# Stepwise changes to a nanobody against the small subunit of pivalyl-CoA mutase

The target was the pivalyl-CoA mutase small subunit from an unclassified member of the Lachnospiraceae.

Target sequence: MRKIRILVAKVGCDIHERGALTMMTVYRDAGMETIYTGRFQSEEGVVNAAINENVDFISVSDLTGSLVIICKKLMDGLKEQGAENDIHVICGGIITDSDREQLEAMGVLGAFGTGYPAEKTVEFIQDYMKDKLD

Starting nanobody, numbered sequentially like the target: QVQLQESGGGLVQAGGSLRLSCAVSGSIIRNNDMDWYRQAPGKQRELVASLSFSGRTNYADSVKGRFTITRDNAKNTVYLQMNSLKPEDTAVYYCHADRVAFPRDDGDNEYWGQGTQVTVSS

Structure prediction before any mutation:
């Protein structure tokens, strides 16, 4: 079975890198192949990297309150490139109940706030991919 | 706010069939683990059927081959088809959801319906 490939991304002005680097370690320790964009990426840049690296997931985080906007642009960018069914967006950071409703409605695969256990986020990803790793 | 509303319960003769429905609002059922539980008088609430968000099903041994859990994503509704009903199936049936894809940080991600009575007469 092939490994899950996941792009860890920081978009826009968000300087808060610790959570992203922690999740990279968590994903790698769970047997995933991880790619990190670094900070200050554009949504277009993230989508292009995800396609070029043939990833299964974009894992994007934001602590500035812009998560819904960022995810909408990522979803639109994936659709424009015809990749919306091949590359899934998961996200994290500060997530209100209103954000959660909007993220679900736009087709983000999952959203996991800063207080949610990282192990459960990994289990979610692994469960989703269980039948897709051949 | 996630809300679950069961319907379709009632009185039925042994050997008969019923279909329970659970209409969900406030969440998309595909992003949830959806379950049916039942509780007979004087007994503990027990899992009857489960449907994970990824589509895997499980059934209690006492209902295997007789009960089927399904979902209709367009109607945002989960069903329990109950065939070959027995008096032992008499219980209040509860719909249950676990919001696994969009969980709240505070851990309150499970939701219960109010229940619907199923009574199977001999």
């Amino acid at each position: 079975m092939r490994k899950i490939r996941i792009l860890v991304a920081k978009v826009g002005c968000d300087i808060h890198e610790r959570g992203a680097l922690t999740m990279m370690t968590v994903y790698r320790d769970a047997g995933m192949e991880t790619i990190y964009t670094g900070r200050f990426q554009s949504e277009e840049g993230v989508v292009n990297a995800a396609i070029n690296e043939n990833v299964d997931f974009i894992s994007v985080s934001d602590l500035t309150g812009s998560l819904v906007i960022i995810c909408k642009k990522l979803m639109d960018g994936l659709k424009e490139q015809g990749a919306e069914n091949d590359i899934h967006v998961i996200c994290g950071g500060i997530i209100t109940d209103s954000d959660r409703e909007q993220l679900e409605a736009m087709g983000v695969l999952g959203a996991f706030g800063t207080g949610y256990p990282a192990e459960k986020t990994v289990e979610f990803i692994q469960d989703y991919m269980k039948d897709k790793l051949d | 706010q996630v809300q679950l509303q069961e319907s379709g319960g009632g009185l039925v003769q042994a050997g008969g069939s019923l279909r329970l429905s659970c209409a969900v609002s406030g969440s998309i059922i595909r992003n949830n683990d959806m379950d049916w539980y039942r509780q007979a008088p004087g007994k503990q609430r027990e899992l009857v059927a489960s449907l994970s968000f990824s589509g895997r099903t499980n059934y209690a041994d006492s209902v295997k081959g007789r009960f089927t859990i399904t979902r209709d994503n367009a109607k945002n509704t989960v069903y329990l088809q109950m065939n070959s009903l027995k008096p032992e199936d008499t219980a209040v049936y509860y719909c249950h959801a676990d919001r696994v894809a969009f969980p709240r940080d505070d851990g309150d991600n499970e939701y219960w319906g109010q229940g619907t009575q199923v009574t199977v007469s001999s």

All structures and binding outcomes below were predicted by a computational model, not measured.

## F102E

Changing the binder's CDR3 residue F102 to glutamate made the modelled interaction much weaker. The phenylalanine had lain against target R100, L103, E104 and V108 through A111, whereas the variant could not be placed reliably. This largely nonpolar patch probably accommodated a charge poorly.

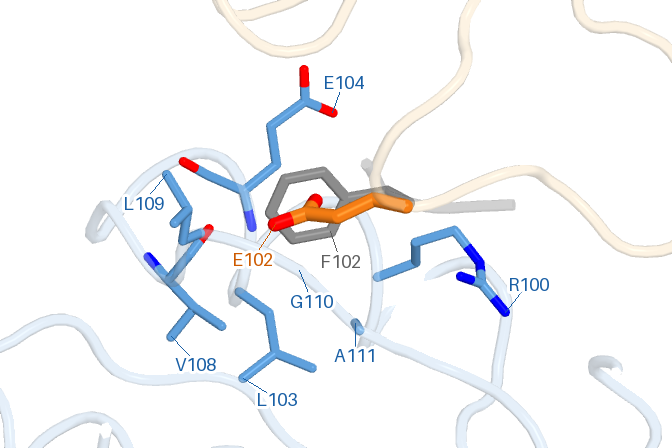
F102E beside target R100, L103, E104 and V108 through A111, with the old side chain gray, the new one orange and target residues blue. Dashes in these pictures mark polar contacts in a single prediction; the description keeps to bonds found in a majority of the models.

## S52R

S52R, in CDR2, was predicted to boost binding and became part of the parent sequence. The serine had made no consistent contact, while the longer arginine just reached target D127. Charge attraction was a plausible reason, although the contact was marginal.

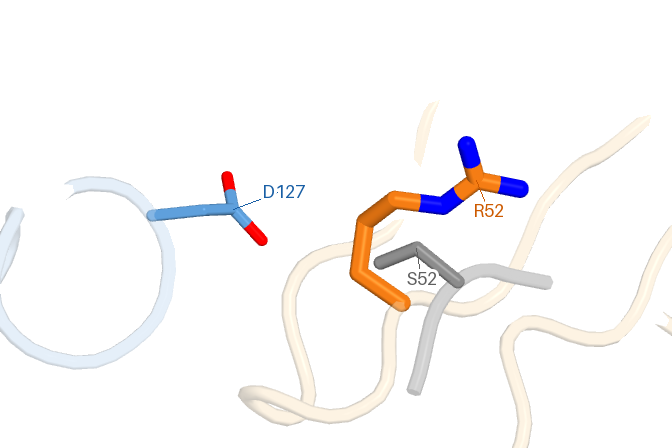
S52R beside target D127.

## I29V

The CDR1 change I29V scored about level with the parent sequence and was not kept. Neither side chain engaged the target steadily, and a new hydrogen bond from binder S27 to target E104 brought no evident benefit.

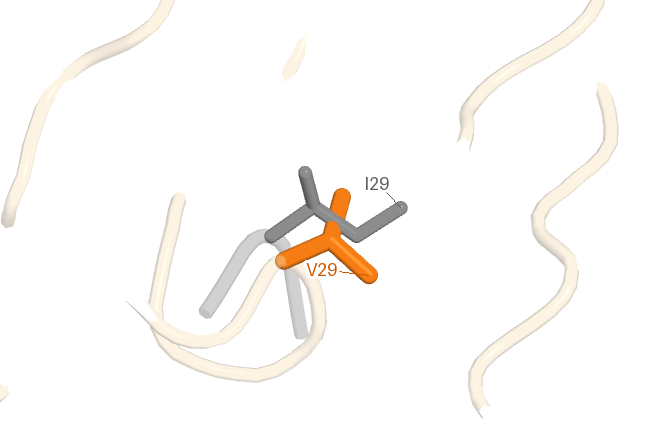
I29V, with no target residue near enough to draw.

## S27Y and F102M

With S27Y and F102M, the nanobody was less likely to bind, by the model. Methionine kept most of the phenylalanine's contacts but missed target L109. Y27 lacked the serine's light contact with target E104, and binder I28 lost its backbone hydrogen bond there, although binder R104 gained packing against target R100. Either change could have been responsible, and neither was kept.

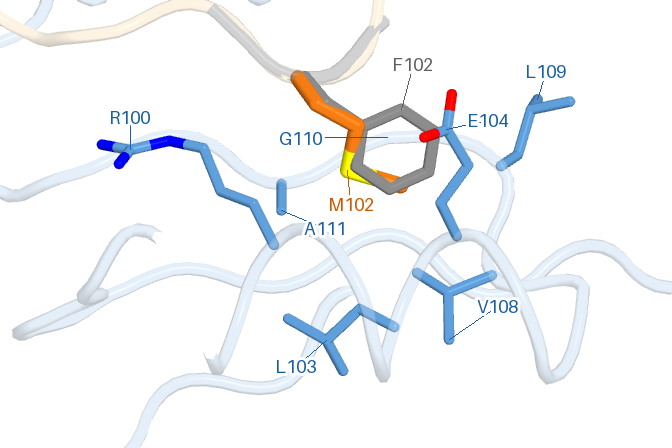
F102M beside target R100, L103, E104 and V108 through A111.

## S27Y and D105I

Pairing S27Y with the CDR3 change D105I scored below the parent sequence. The aspartate had rested against target G113 and G115, hydrogen-bonding to the G115 backbone. Isoleucine, whose side chain cannot make that bond, met target Y116 instead. Binder S54 gained contact with target Y128, but position 27 and the I28 backbone again lost their links to target E104, so the cost could have come from either loop.

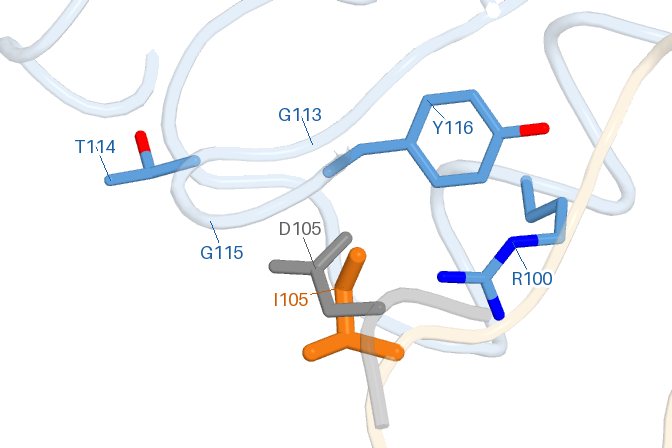
D105I beside target R100 and G113 through Y116.

## S27F

S27F alone was predicted to diminish binding. The ring found no lasting partner where serine had brushed target E104, while binder S54 gained contact with target Y128. These small shifts did not explain the result, but it suggested that an aromatic residue at binder position 27 had also contributed to the two preceding losses.

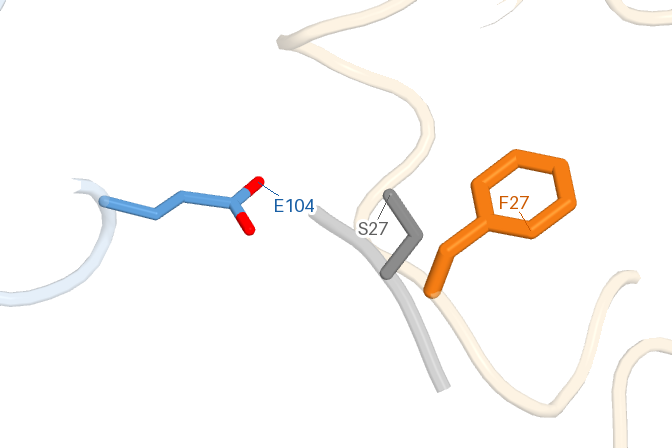
S27F beside target E104.

## I28S and N31V

The modelled interaction grew stronger with I28S and N31V, and both CDR1 changes joined S52R in the parent sequence. Both original residues had packed against and hydrogen-bonded to target E104, I28 through its backbone. Afterwards S28 only grazed it, V31 kept the packing alone, and binder R99 lost its salt bridge to it.

Elsewhere, binder D105 gained a salt bridge with target R100, and binder S54 settled against target Y128. A looser hold on E104 may have let the other loops sit better, though neither change could be credited separately.

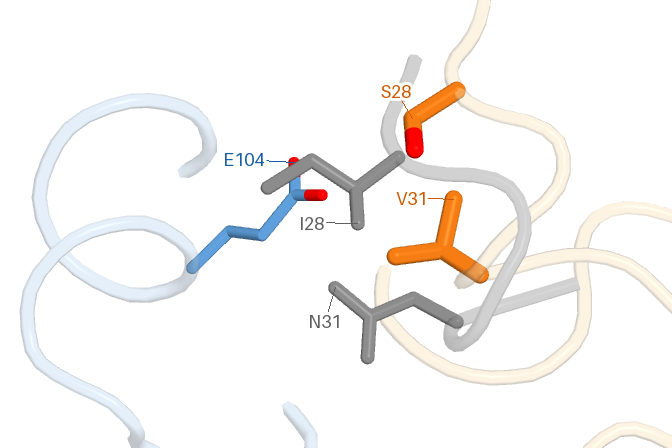
I28S and N31V beside target E104.

## R56K

R56K, in CDR2, scored below the new parent sequence. Arginine had formed salt bridges with target D127 and D131, hydrogen-bonded to the D127 backbone and lain against K130. Lysine was left only with its positive charge near that of K130. The site apparently needed the reach and multiple hydrogen-bond donors of arginine as well as its charge.

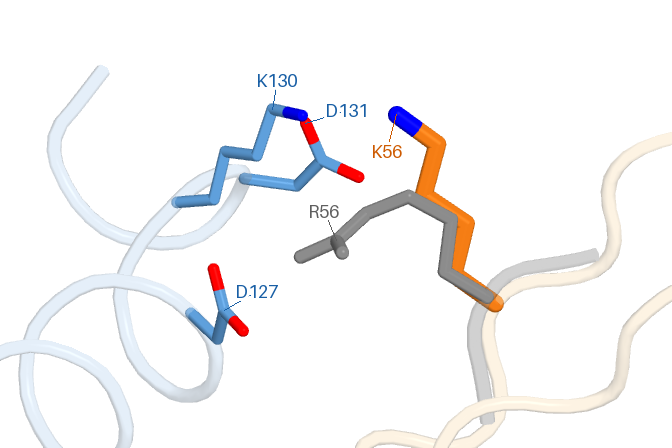
R56K beside target D127, K130 and D131.

## R104L and N109D

By the model, the CDR3 changes R104L and N109D made binding less likely. Leucine replaced a like-charge approach to target R100 with packing but gave up the salt bridge to target D97, and D109 lost the asparagine's faint contact with target Y116. Binder R56 also lost its bridge to target D131, and binder D105 its packing on target G113 and G115. Together these losses probably outweighed any relief from repulsion.

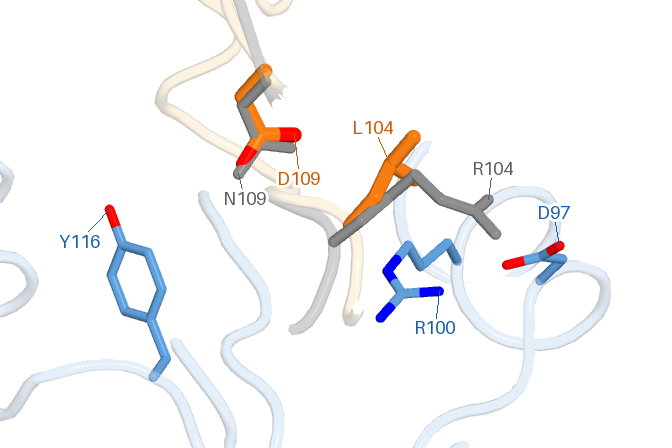
R104L and N109D beside target D97, R100 and Y116.

## F102L and P103S

Combining F102L with P103S was predicted to diminish binding sharply. In the parent sequence, F102 had covered its nonpolar patch, while P103 had leaned on target F112 and Y116 and made a backbone hydrogen bond to target R100. The variant had no dependable binding geometry. Loss of the aromatic ring, a more flexible loop, or both could have been the cause.

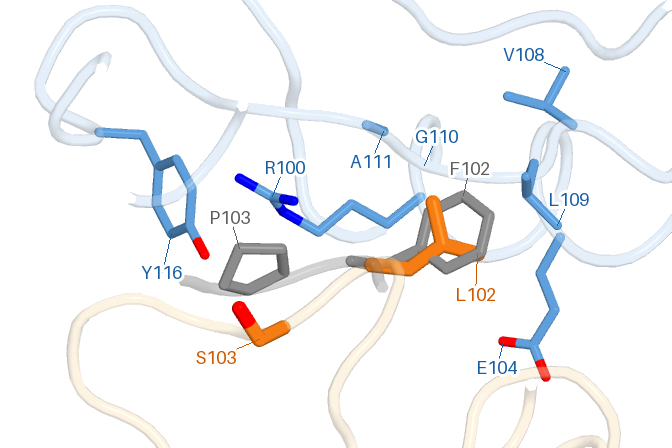
F102L and P103S beside target R100, E104, V108 through A111 and Y116.

## R52H and F102L

R52H with F102L scored far below the parent sequence. R52 had by then formed a salt bridge with target D127, which a shorter, mostly neutral histidine was unlikely to keep, but the modelled complex was too uncertain to show this. The recurrence of F102L hinted, without isolating it, that leucine was a poor substitute for the ring.

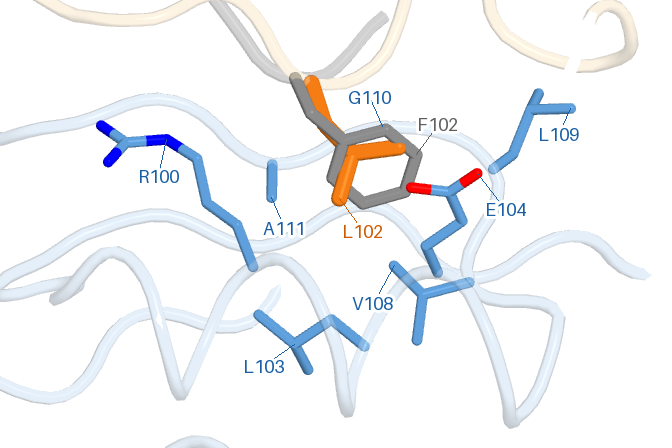
F102L beside target R100, L103, E104 and V108 through A111.

## V100D

The modelled interaction became much weaker with V100D in CDR3. Valine had packed against target F124, whereas aspartate only skimmed target F112, Y116 and F124, probably because a carboxylate was costly to desolvate among aromatic rings. Binder D105 also lost its bridge to target R100, and a new hydrogen bond from binder R30 to the target E104 backbone did not compensate.

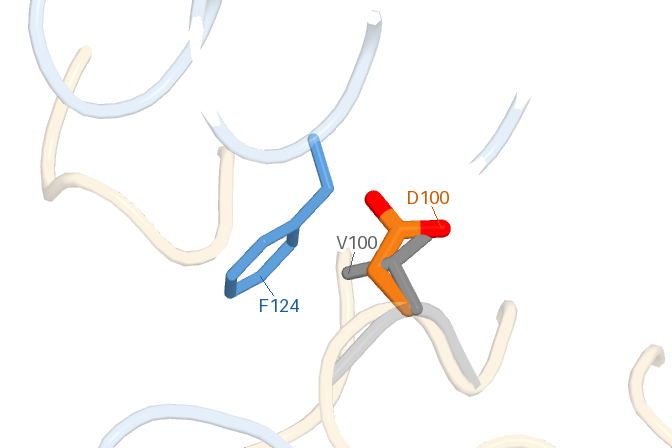
V100D beside target F124.

## F102Y and P103Y

F102Y and P103Y together left the nanobody far less likely to bind, by the model. No convincing complex emerged to replace the contacts of F102 around target L103 and of P103 with target F112 and Y116. The added hydroxyl or the exchange of proline for a bulky ring may have spoiled a close fit.

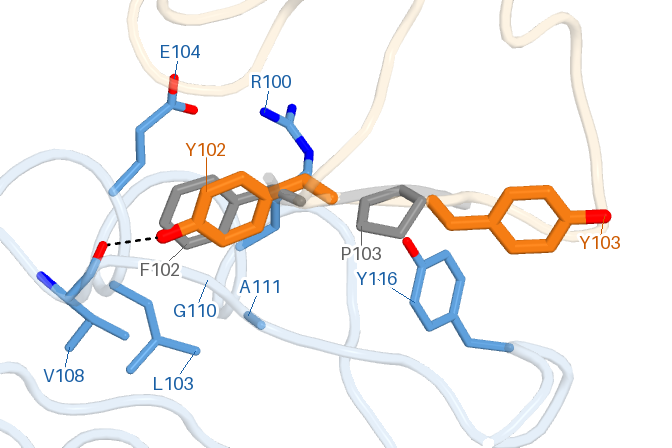
F102Y and P103Y beside target residues including R100, L103, A111 and Y116.

## S28D and N109S

The step combining S28D and N109S scored far below the parent sequence. Where serine had merely grazed target E104, D28 brought a second negative charge close to it. S109 lost the light contact with target Y116, and binder D105 no longer packed against target G115. Repulsion was a likely contributor, though it was not tested alone.

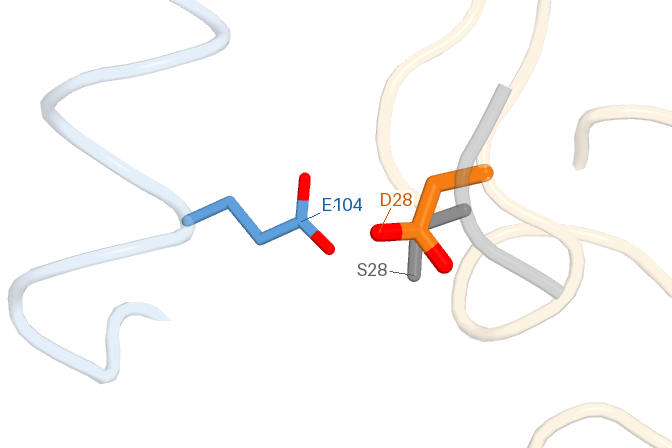
S28D beside target E104.

## P103V

A large drop in binding was predicted for P103V. Proline had contacted target R100, F112 and Y116, but with valine the model could not settle on a placement. Because valine is also small and nonpolar, proline's shape and backbone restraint seemed to matter. Its loss might also have sufficed to explain the steps containing P103S and P103Y.

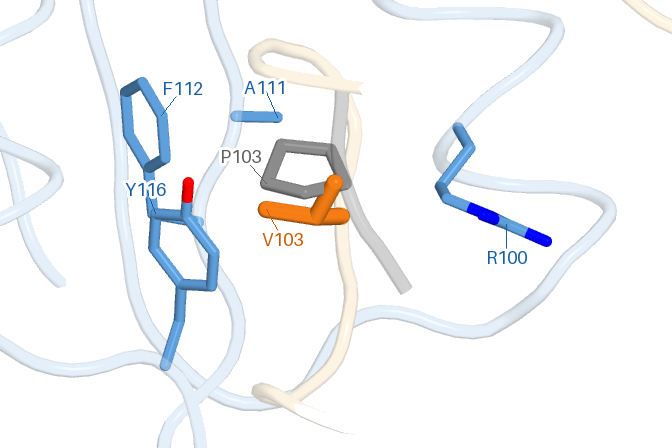
P103V beside target R100, A111, F112 and Y116.

## V31I and R56M

V31I with R56M weakened the modelled interaction, and neither was kept. I31 met target E104 as valine had. Methionine lay against target K130 and D131 but lacked arginine's salt bridges and hydrogen bond, making R56M the likelier cause, in line with R56K.

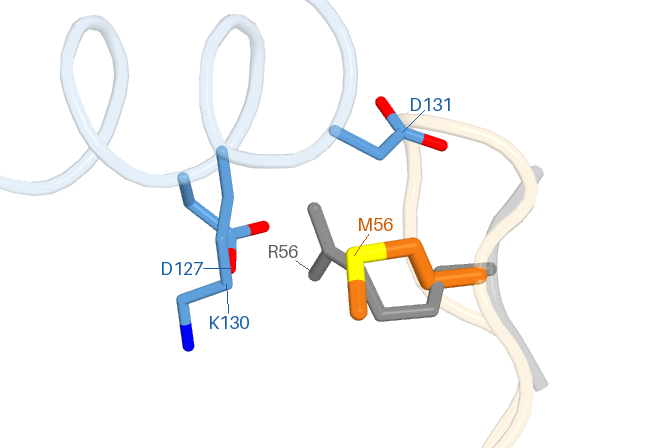
R56M beside target D127, K130 and D131.

## The design carrying I28S, N31V and S52R

The best design combined I28S, N31V and S52R. It scored far above the starting nanobody, and its interface was predicted with confidence.

Final sequence: QVQLQESGGGLVQAGGSLRLSCAVSGSSIRVNDMDWYRQAPGKQRELVASLRFSGRTNYADSVKGRFTITRDNAKNTVYLQMNSLKPEDTAVYYCHADRVAFPRDDGDNEYWGQGTQVTVSS

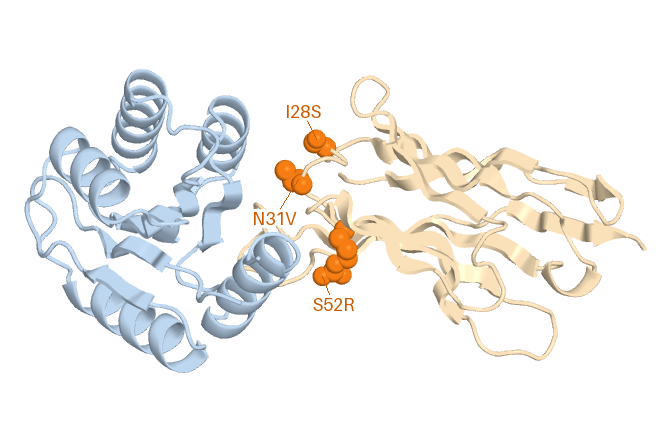
The whole final complex, with the target pale blue, the binder pale orange and the side chains changed by I28S, N31V and S52R as orange spheres.

The predictions favored a nonpolar CDR3 core: V100 and A101 against target F124, the A101 backbone paired with target A111, phenylalanine at 102 on the patch around target L103 and V108, and proline at 103 against target F112 and Y116. Beside it, they favored binder R104 and D105, paired with target D97 and R100.

In CDR2, the model preferred arginines at 52 and 56, facing the acidic D127 and D131 of the target, while the unvaried F53 lay against target L109, F124 and Y128. In CDR1, it preferred small, uncharged residues at 27, 28 and 31, with R30 bridging to target E104.

The predictions argued against acidic residues at binder positions 100 and 102, and probably 28, against aromatic rings at 27, and against replacing R56, F102 or P103, even with seemingly similar side chains.